The target is the ubiquitin-like domain-containing protein from Diploscapter pachys.

Target sequence: MAEVNICIRLVDDSSAENKTLVETVPKGTTLGELIEKKVANVGWADRELIVKSAQLYNEKFKLFADITEPFDSLVLLNLQRFEVHLNKAVSE

Starting minibinder sequence: LSREVERAVEALLAELIRAEPGRDRLTVVVPPNPEEPRASGGVRYTGSVDEARRFFRRRLRELEAA

The two are predicted to dock like this:
Amino acid sequence: MAEVNICIRLVDDSSAENKTLVETVPKGTTLGELIEKKVANVGWADRELIVKSAQLYNEKFKLFADITEPFDSLVLLNLQRFEVHLNKAVSE
Amino acid sequence: LSREVERAVEALLAELIRAEPGRDRLTVVVPPNPEEPRASGGVRYTGSVDEARRFFRRRLRELEAA
């Protein structure tokens, strides 16, 4: 399999906007690479956002688990579903 | 009770612990809408590995009964 299919939901907590995207990416792509690309694609690159948290969905248990490993180390697997929360660098 | 449930629970625990070796607390989020799962607005549960194991058993059994 040369590609994997990913669902990713980006949430801009500073504006209450969110975007859900279905993406096909090359095998070996990391979560960090995907987030950077999709933040730019939805037009949020100018907002000075940082990732505050990210979660991976587990379909069998129908729950999300916090992602604690570095995003550049997390290689995407087929059919994964992520939710990524972004906000300004200084937020309360 | 079910060997399949126990196998699935231990597989999930192993994945979570592998992601952060040495962790002794686990956090998960139950989505508010089963038709469209989102972490936003979900209920967060934090507990030890043993508490998580009991939670995952209960969760999977509840989902299978539904």

All structures and outcomes here were computed rather than measured, with each change in binding reflecting how a structure prediction model scored that variant's interface.

## Step 1: L12V and F56L

Making L12V and F56L together gave a large predicted loss. Binder L12, on the first helix, had rested against target F61, while binder F56, on the second, had touched target F61 and L63. Shrinking both may have loosened the fit around F61, but the variant had no reliable bound structure, and neither edit could be blamed individually.

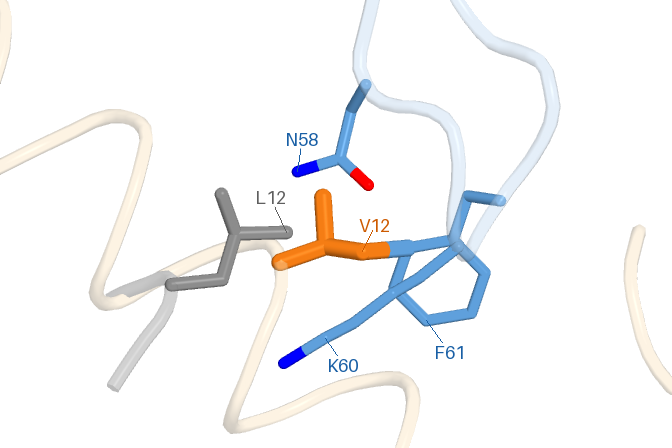
L12V near target N58, K60 and F61, with the old side chain gray, the new one orange and target residues blue. Throughout, dashed lines are the polar contacts of just the one model drawn; the discussion ignores those that don't recur across predictions.

## Step 2: F56A

With F56A, predicted binding was much weaker than for the starting design, and the binder could not be placed with confidence. Alanine removed the whole ring that had met target F61 and L63, probably leaving a hydrophobic gap.

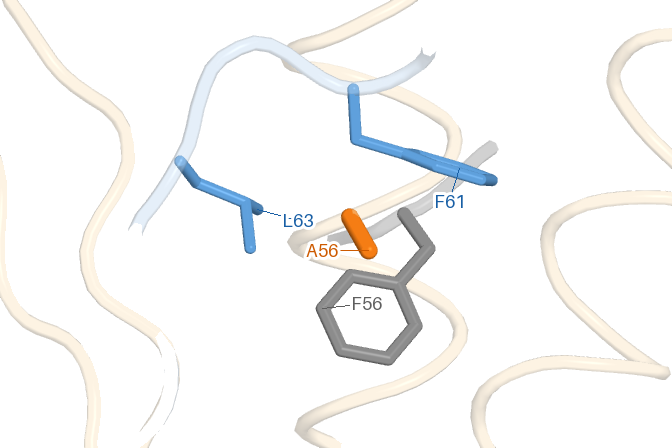
F56A near target F61 and L63, with the variant overlaid on the earlier pose.

## Step 3: A19T

A19T was far inferior by the score, so the start remained the best design so far. Binder A19, late in the first helix, had only grazed target T68 and E69, which did little to explain why no convincing complex emerged. Threonine's branched side chain suits helices poorly and may also have lacked room.

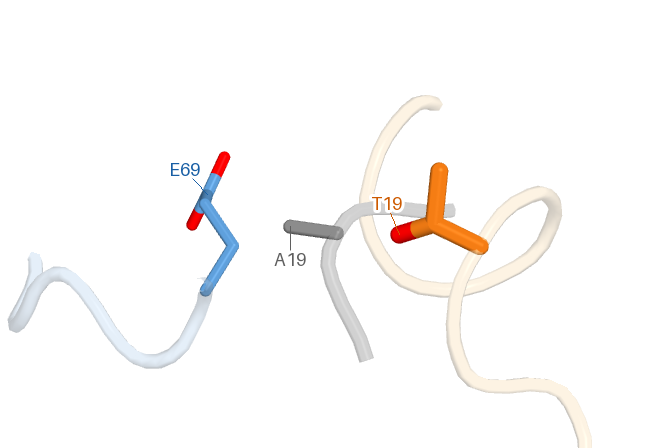
A19T beside target E69, with the variant overlaid on the earlier pose.

## Step 4: E20N and F56L

Pairing E20N with F56L produced a large predicted gain, and both edits were carried forward in the new best design so far. In the loop after the first helix, binder E20 had simply leaned on target T68. N20 kept that contact and hydrogen-bonded to T68 and to the backbone of target D66 and T68. An amide can both donate and accept hydrogen bonds, which suits exposed backbone.

Binder L56 still touched target F61 but no longer reached target L63. Elsewhere, binder L12 picked up target N58, and binder E15 engaged target L56 and Q80, while binder P31 and A39 lost some contacts. The new hydrogen bonds offered a plausible explanation, although the two edits' contributions could not be separated.

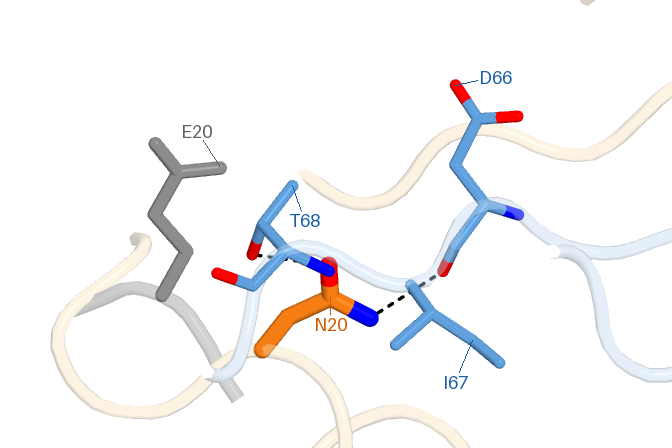
E20N with target D66, I67 and T68.

## Step 5: A19F and R59D

The combination of A19F and R59D was expected to hurt badly. In the best design so far, binder A19 sat against target I67 and shared backbone hydrogen bonds with T68 and E69. Binder R59, on the second helix, hydrogen-bonded to the backbone of target F61 and K62. No dependable pose remained, and either crowding by phenylalanine or the loss of arginine's donors could have been responsible.

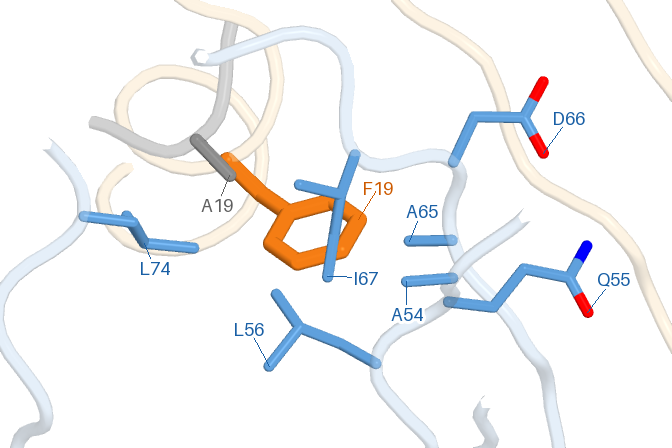
A19F overlaid on the earlier pose, among target A54, Q55, L56, A65, D66, I67 and L74.

## Step 6: L60Q

L60Q left predicted binding about the same and was not kept. Glutamine lay against target K60 and F61 just as leucine had, suggesting that its methylene groups supplied enough contact at this second-helix position.

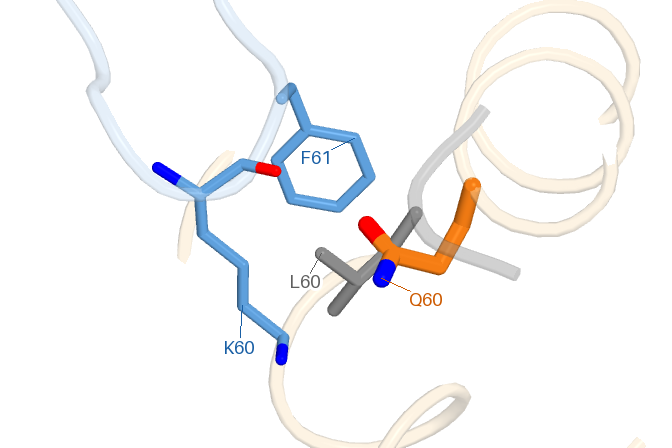
L60Q against target K60 and F61.

## Step 7: L16Y and N20R

Predicted binding was far weaker with L16Y and N20R. On the binder's first helix, L16 had touched target A65, whereas Y16 met T68. Binder R20 also touched T68 but lacked asparagine's hydrogen bonds, and binder E15 let go of target L56 and Q80. The helix seemed to have shifted, through either edit or both.

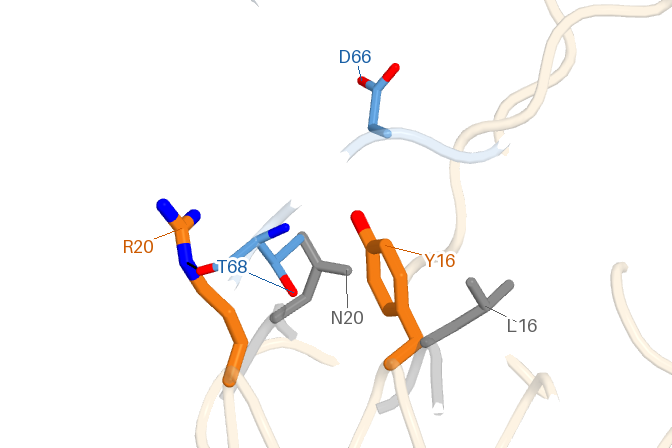
N20R and L16Y near target D66 and T68, with the old binder overlaid on the new pose.

## Step 8: R59D

On its own, R59D caused a large predicted loss and left the binding mode uncertain. Aspartate is short and cannot donate hydrogen bonds as arginine did to the backbone of target F61 and K62. This edit was enough to account for step 5, leaving the effect of A19F unknown.

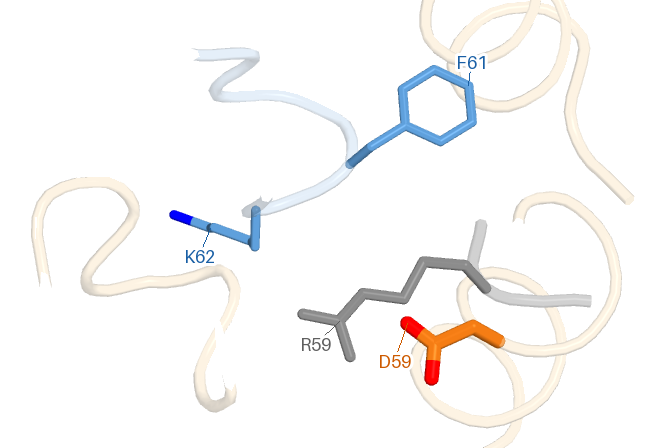
R59D overlaid on the earlier pose, beside target F61 and K62.

## Step 9: R44N and L56Y

The variant carrying R44N and L56Y was far inferior by the score. Binder R44, on the second strand, had formed a salt bridge with target D66, and binder L56 had contacted target F61. Asparagine gave up the charge, while tyrosine brought a hydroxyl into hydrophobic surroundings. Either might have mattered, and there was no trustworthy complex to inspect.

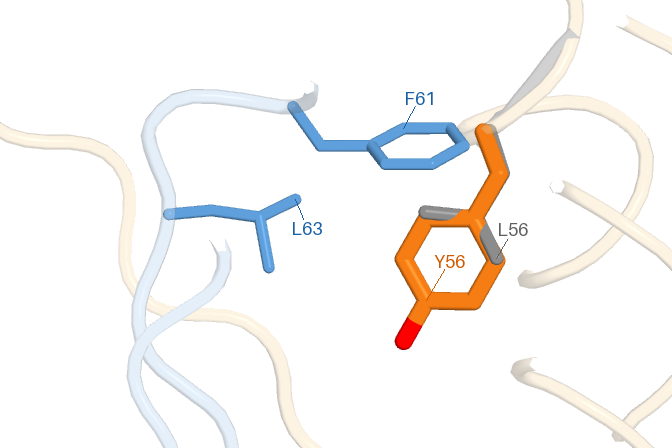
L56Y overlaid on the earlier pose, near target F61 and L63.

## Step 10: R18A

R18A was expected to hurt. Binder R18 had stretched from the first helix to target L77, whereas alanine only brushed target E69. Arginine's long aliphatic stem probably provided useful packing against that leucine.

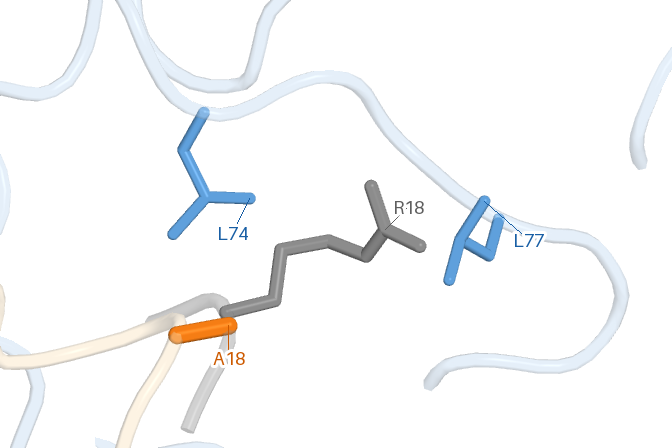
R18A with target L74 and L77.

## Step 11: N20R

N20R alone made predicted binding much weaker. Arginine still touched target T68, but the hydrogen bonds from this position to D66 and T68 disappeared, as did the contacts of binder E15 and R18 with target L56, Q80 and L77. Since glutamate had also missed those bonds, a short, neutral amide appeared to fit better than a longer side chain of either charge.

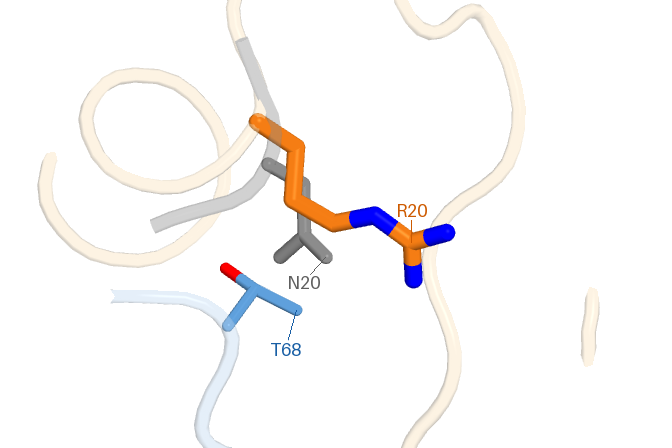
N20R at target T68, with the old binder overlaid on the new pose.

## Step 12: P34A and R38S

Together, P34A and R38S were roughly neutral by the score and were not retained. Both lay in the loop between the binder's strands. A34 lost proline's contact with target K62. Binder R38 had formed a salt bridge with target E83 while sitting near the like charge of target R9, and S38 hydrogen-bonded to both instead. Relief from repulsion may have offset the lost contacts.

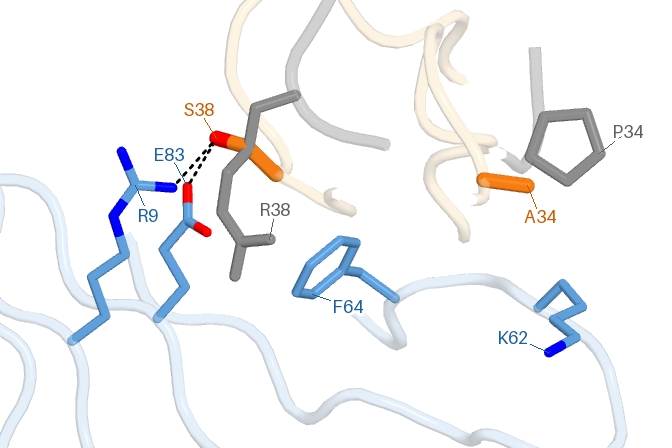
R38S and P34A with target R9, K62, F64 and E83.

## Step 13: R23D

A predicted loss followed R23D. Binder R23, in the loop before the first strand, had only skimmed target T68, and aspartate made no lasting contact. The contacts did not explain the result, though negative charge might be unwelcome near target D66 and E69.

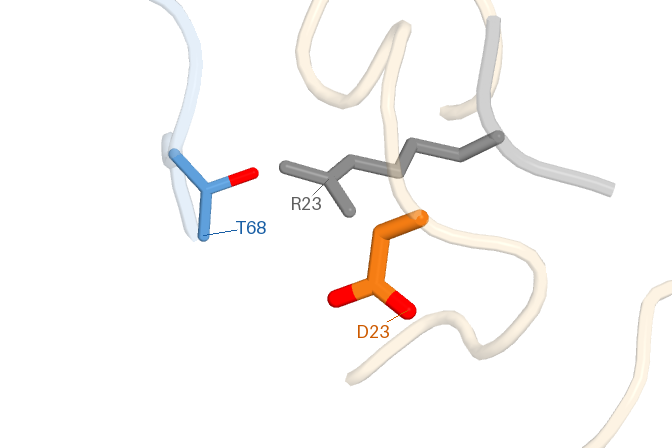
R23D near target T68.

## Step 14: P37I

P37I was expected to hurt severely, and no well-defined complex was found. Binder P37 had nestled against target Y57 and F64. Proline fits well against aromatic rings and stiffens a loop, and isoleucine's hydrophobicity apparently could not make up for that shape.

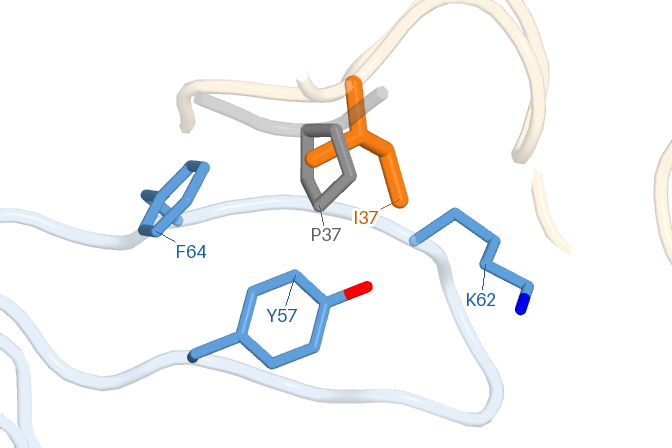
P37I overlaid on the earlier pose, with target Y57, K62 and F64.

## Step 15: L12F and V28E

Combining L12F with V28E brought a large predicted loss. Binder L12 had contacted target N58 and F61, and binder V28, on the first strand, had covered target L63 and A65. Phenylalanine may have been too bulky, or glutamate may have buried a charge. With paired edits and an unreliable pose, the cause stayed open.

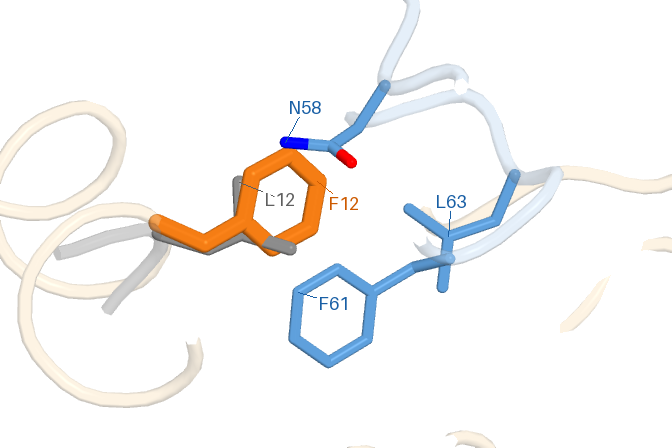
L12F overlaid on the earlier pose, near target N58, F61 and L63.

## Step 16: P31F

Predicted binding became far weaker with P31F, and the binder's placement was uncertain. Binder P31, just past the first strand, had rested on target F64. The larger ring could have crowded that surface, or losing proline could have reshaped the loop.

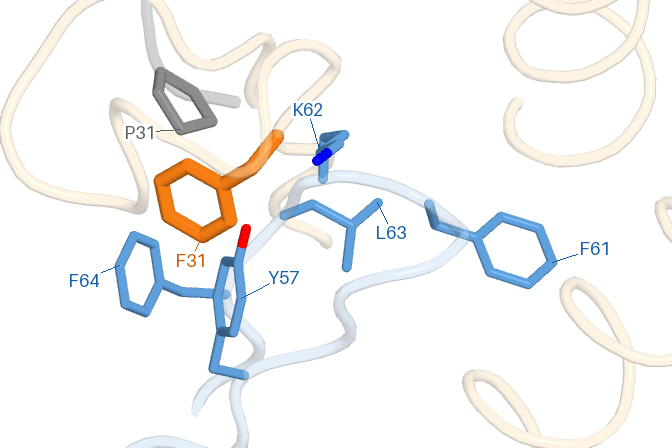
P31F overlaid on the earlier pose, with target Y57, F61, K62, L63 and F64.

## Step 17: V29I

V29I was superior by the score and joined E20N and F56L in the best design so far. On the first strand, binder V29 had paired with target F64 through backbone hydrogen bonding. Isoleucine preserved this and added packing against target Q55 and F64, so its extra carbon probably filled spare room while retaining the branching that strands favor. Binder P31 and A39 also regained contacts, although binder R18, N20 and V28 gave up some packing.

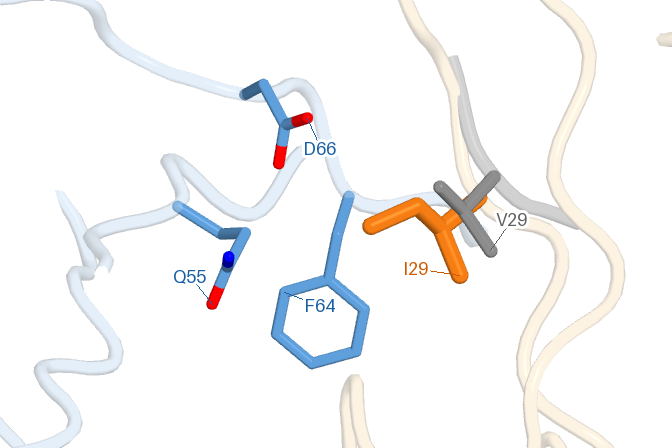
V29I with target Q55, F64 and D66.

## Step 18: R59M

Made on that design, R59M gave a large predicted loss, with no credible bound arrangement. Methionine kept much of arginine's length but could not replace its hydrogen bonds to the backbone of target F61 and K62. Taken with R59D, this pointed to a need for arginine's charged, hydrogen-donating tip.

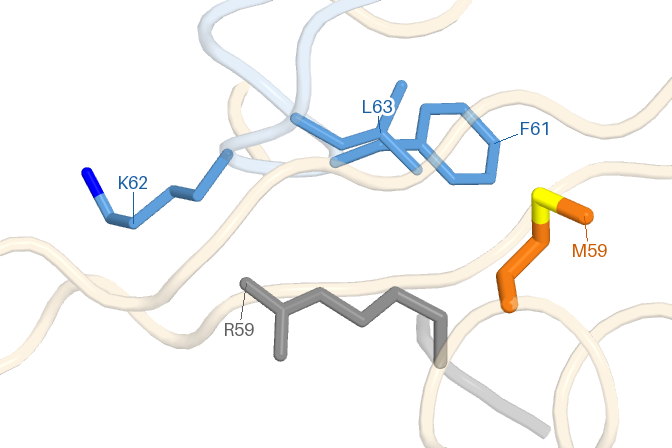
R59M overlaid on the earlier pose, beside target F61, K62 and L63.

## What the predictions favor

The best design overall carried E20N, V29I and F56L, and its predicted binding was much stronger than the start's, with a confidently modelled interface.

Final sequence: LSREVERAVEALLAELIRANPGRDRLTVIVPPNPEEPRASGGVRYTGSVDEARRFLRRRLRELEAA

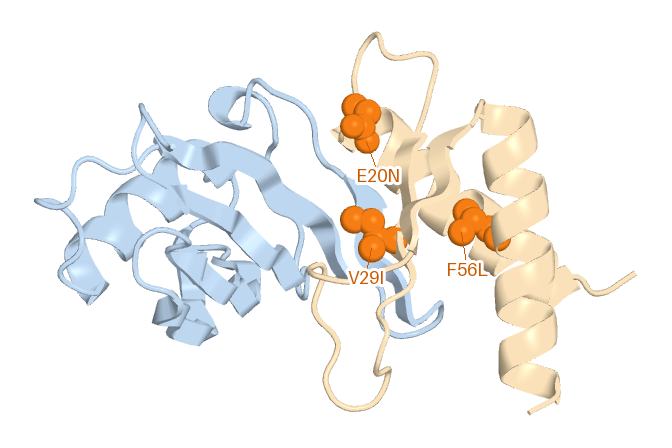
The final complex, with the target pale blue, the binder pale orange and the side chains changed by E20N, V29I and F56L as orange spheres.

The predictions favor a hydrophobic cradle around target F61, built here from binder A8, V9, L12, L56, L60 and L63, with binder R59 bonding to the adjacent target backbone. Binder position 56 appears to need a sizeable nonpolar side chain, while position 60 tolerates glutamine.

Along target F64 to D66, they favor backbone pairing through binder T27 and I29, with isoleucine preferred over valine at 29 and prolines at binder 31 and 37 against target F64. The best design also kept binder V28 on target L63 and the salt bridge from binder R44 to target D66, though neither was tested alone. At the target's T68 loop, the preferred binder residues are a small alanine at 19 and a hydrogen-bonding asparagine at 20, flanked by arginines at 18 and 23.

By the same predictions, the binder edits to avoid are removing the donors at 59, cutting 56 down to alanine, putting threonine at 19 or arginine at 20, and replacing proline 31 or 37 with a bulky hydrophobic residue. Shortening R18 or reversing the charge of R23 is also expected to hurt, though less.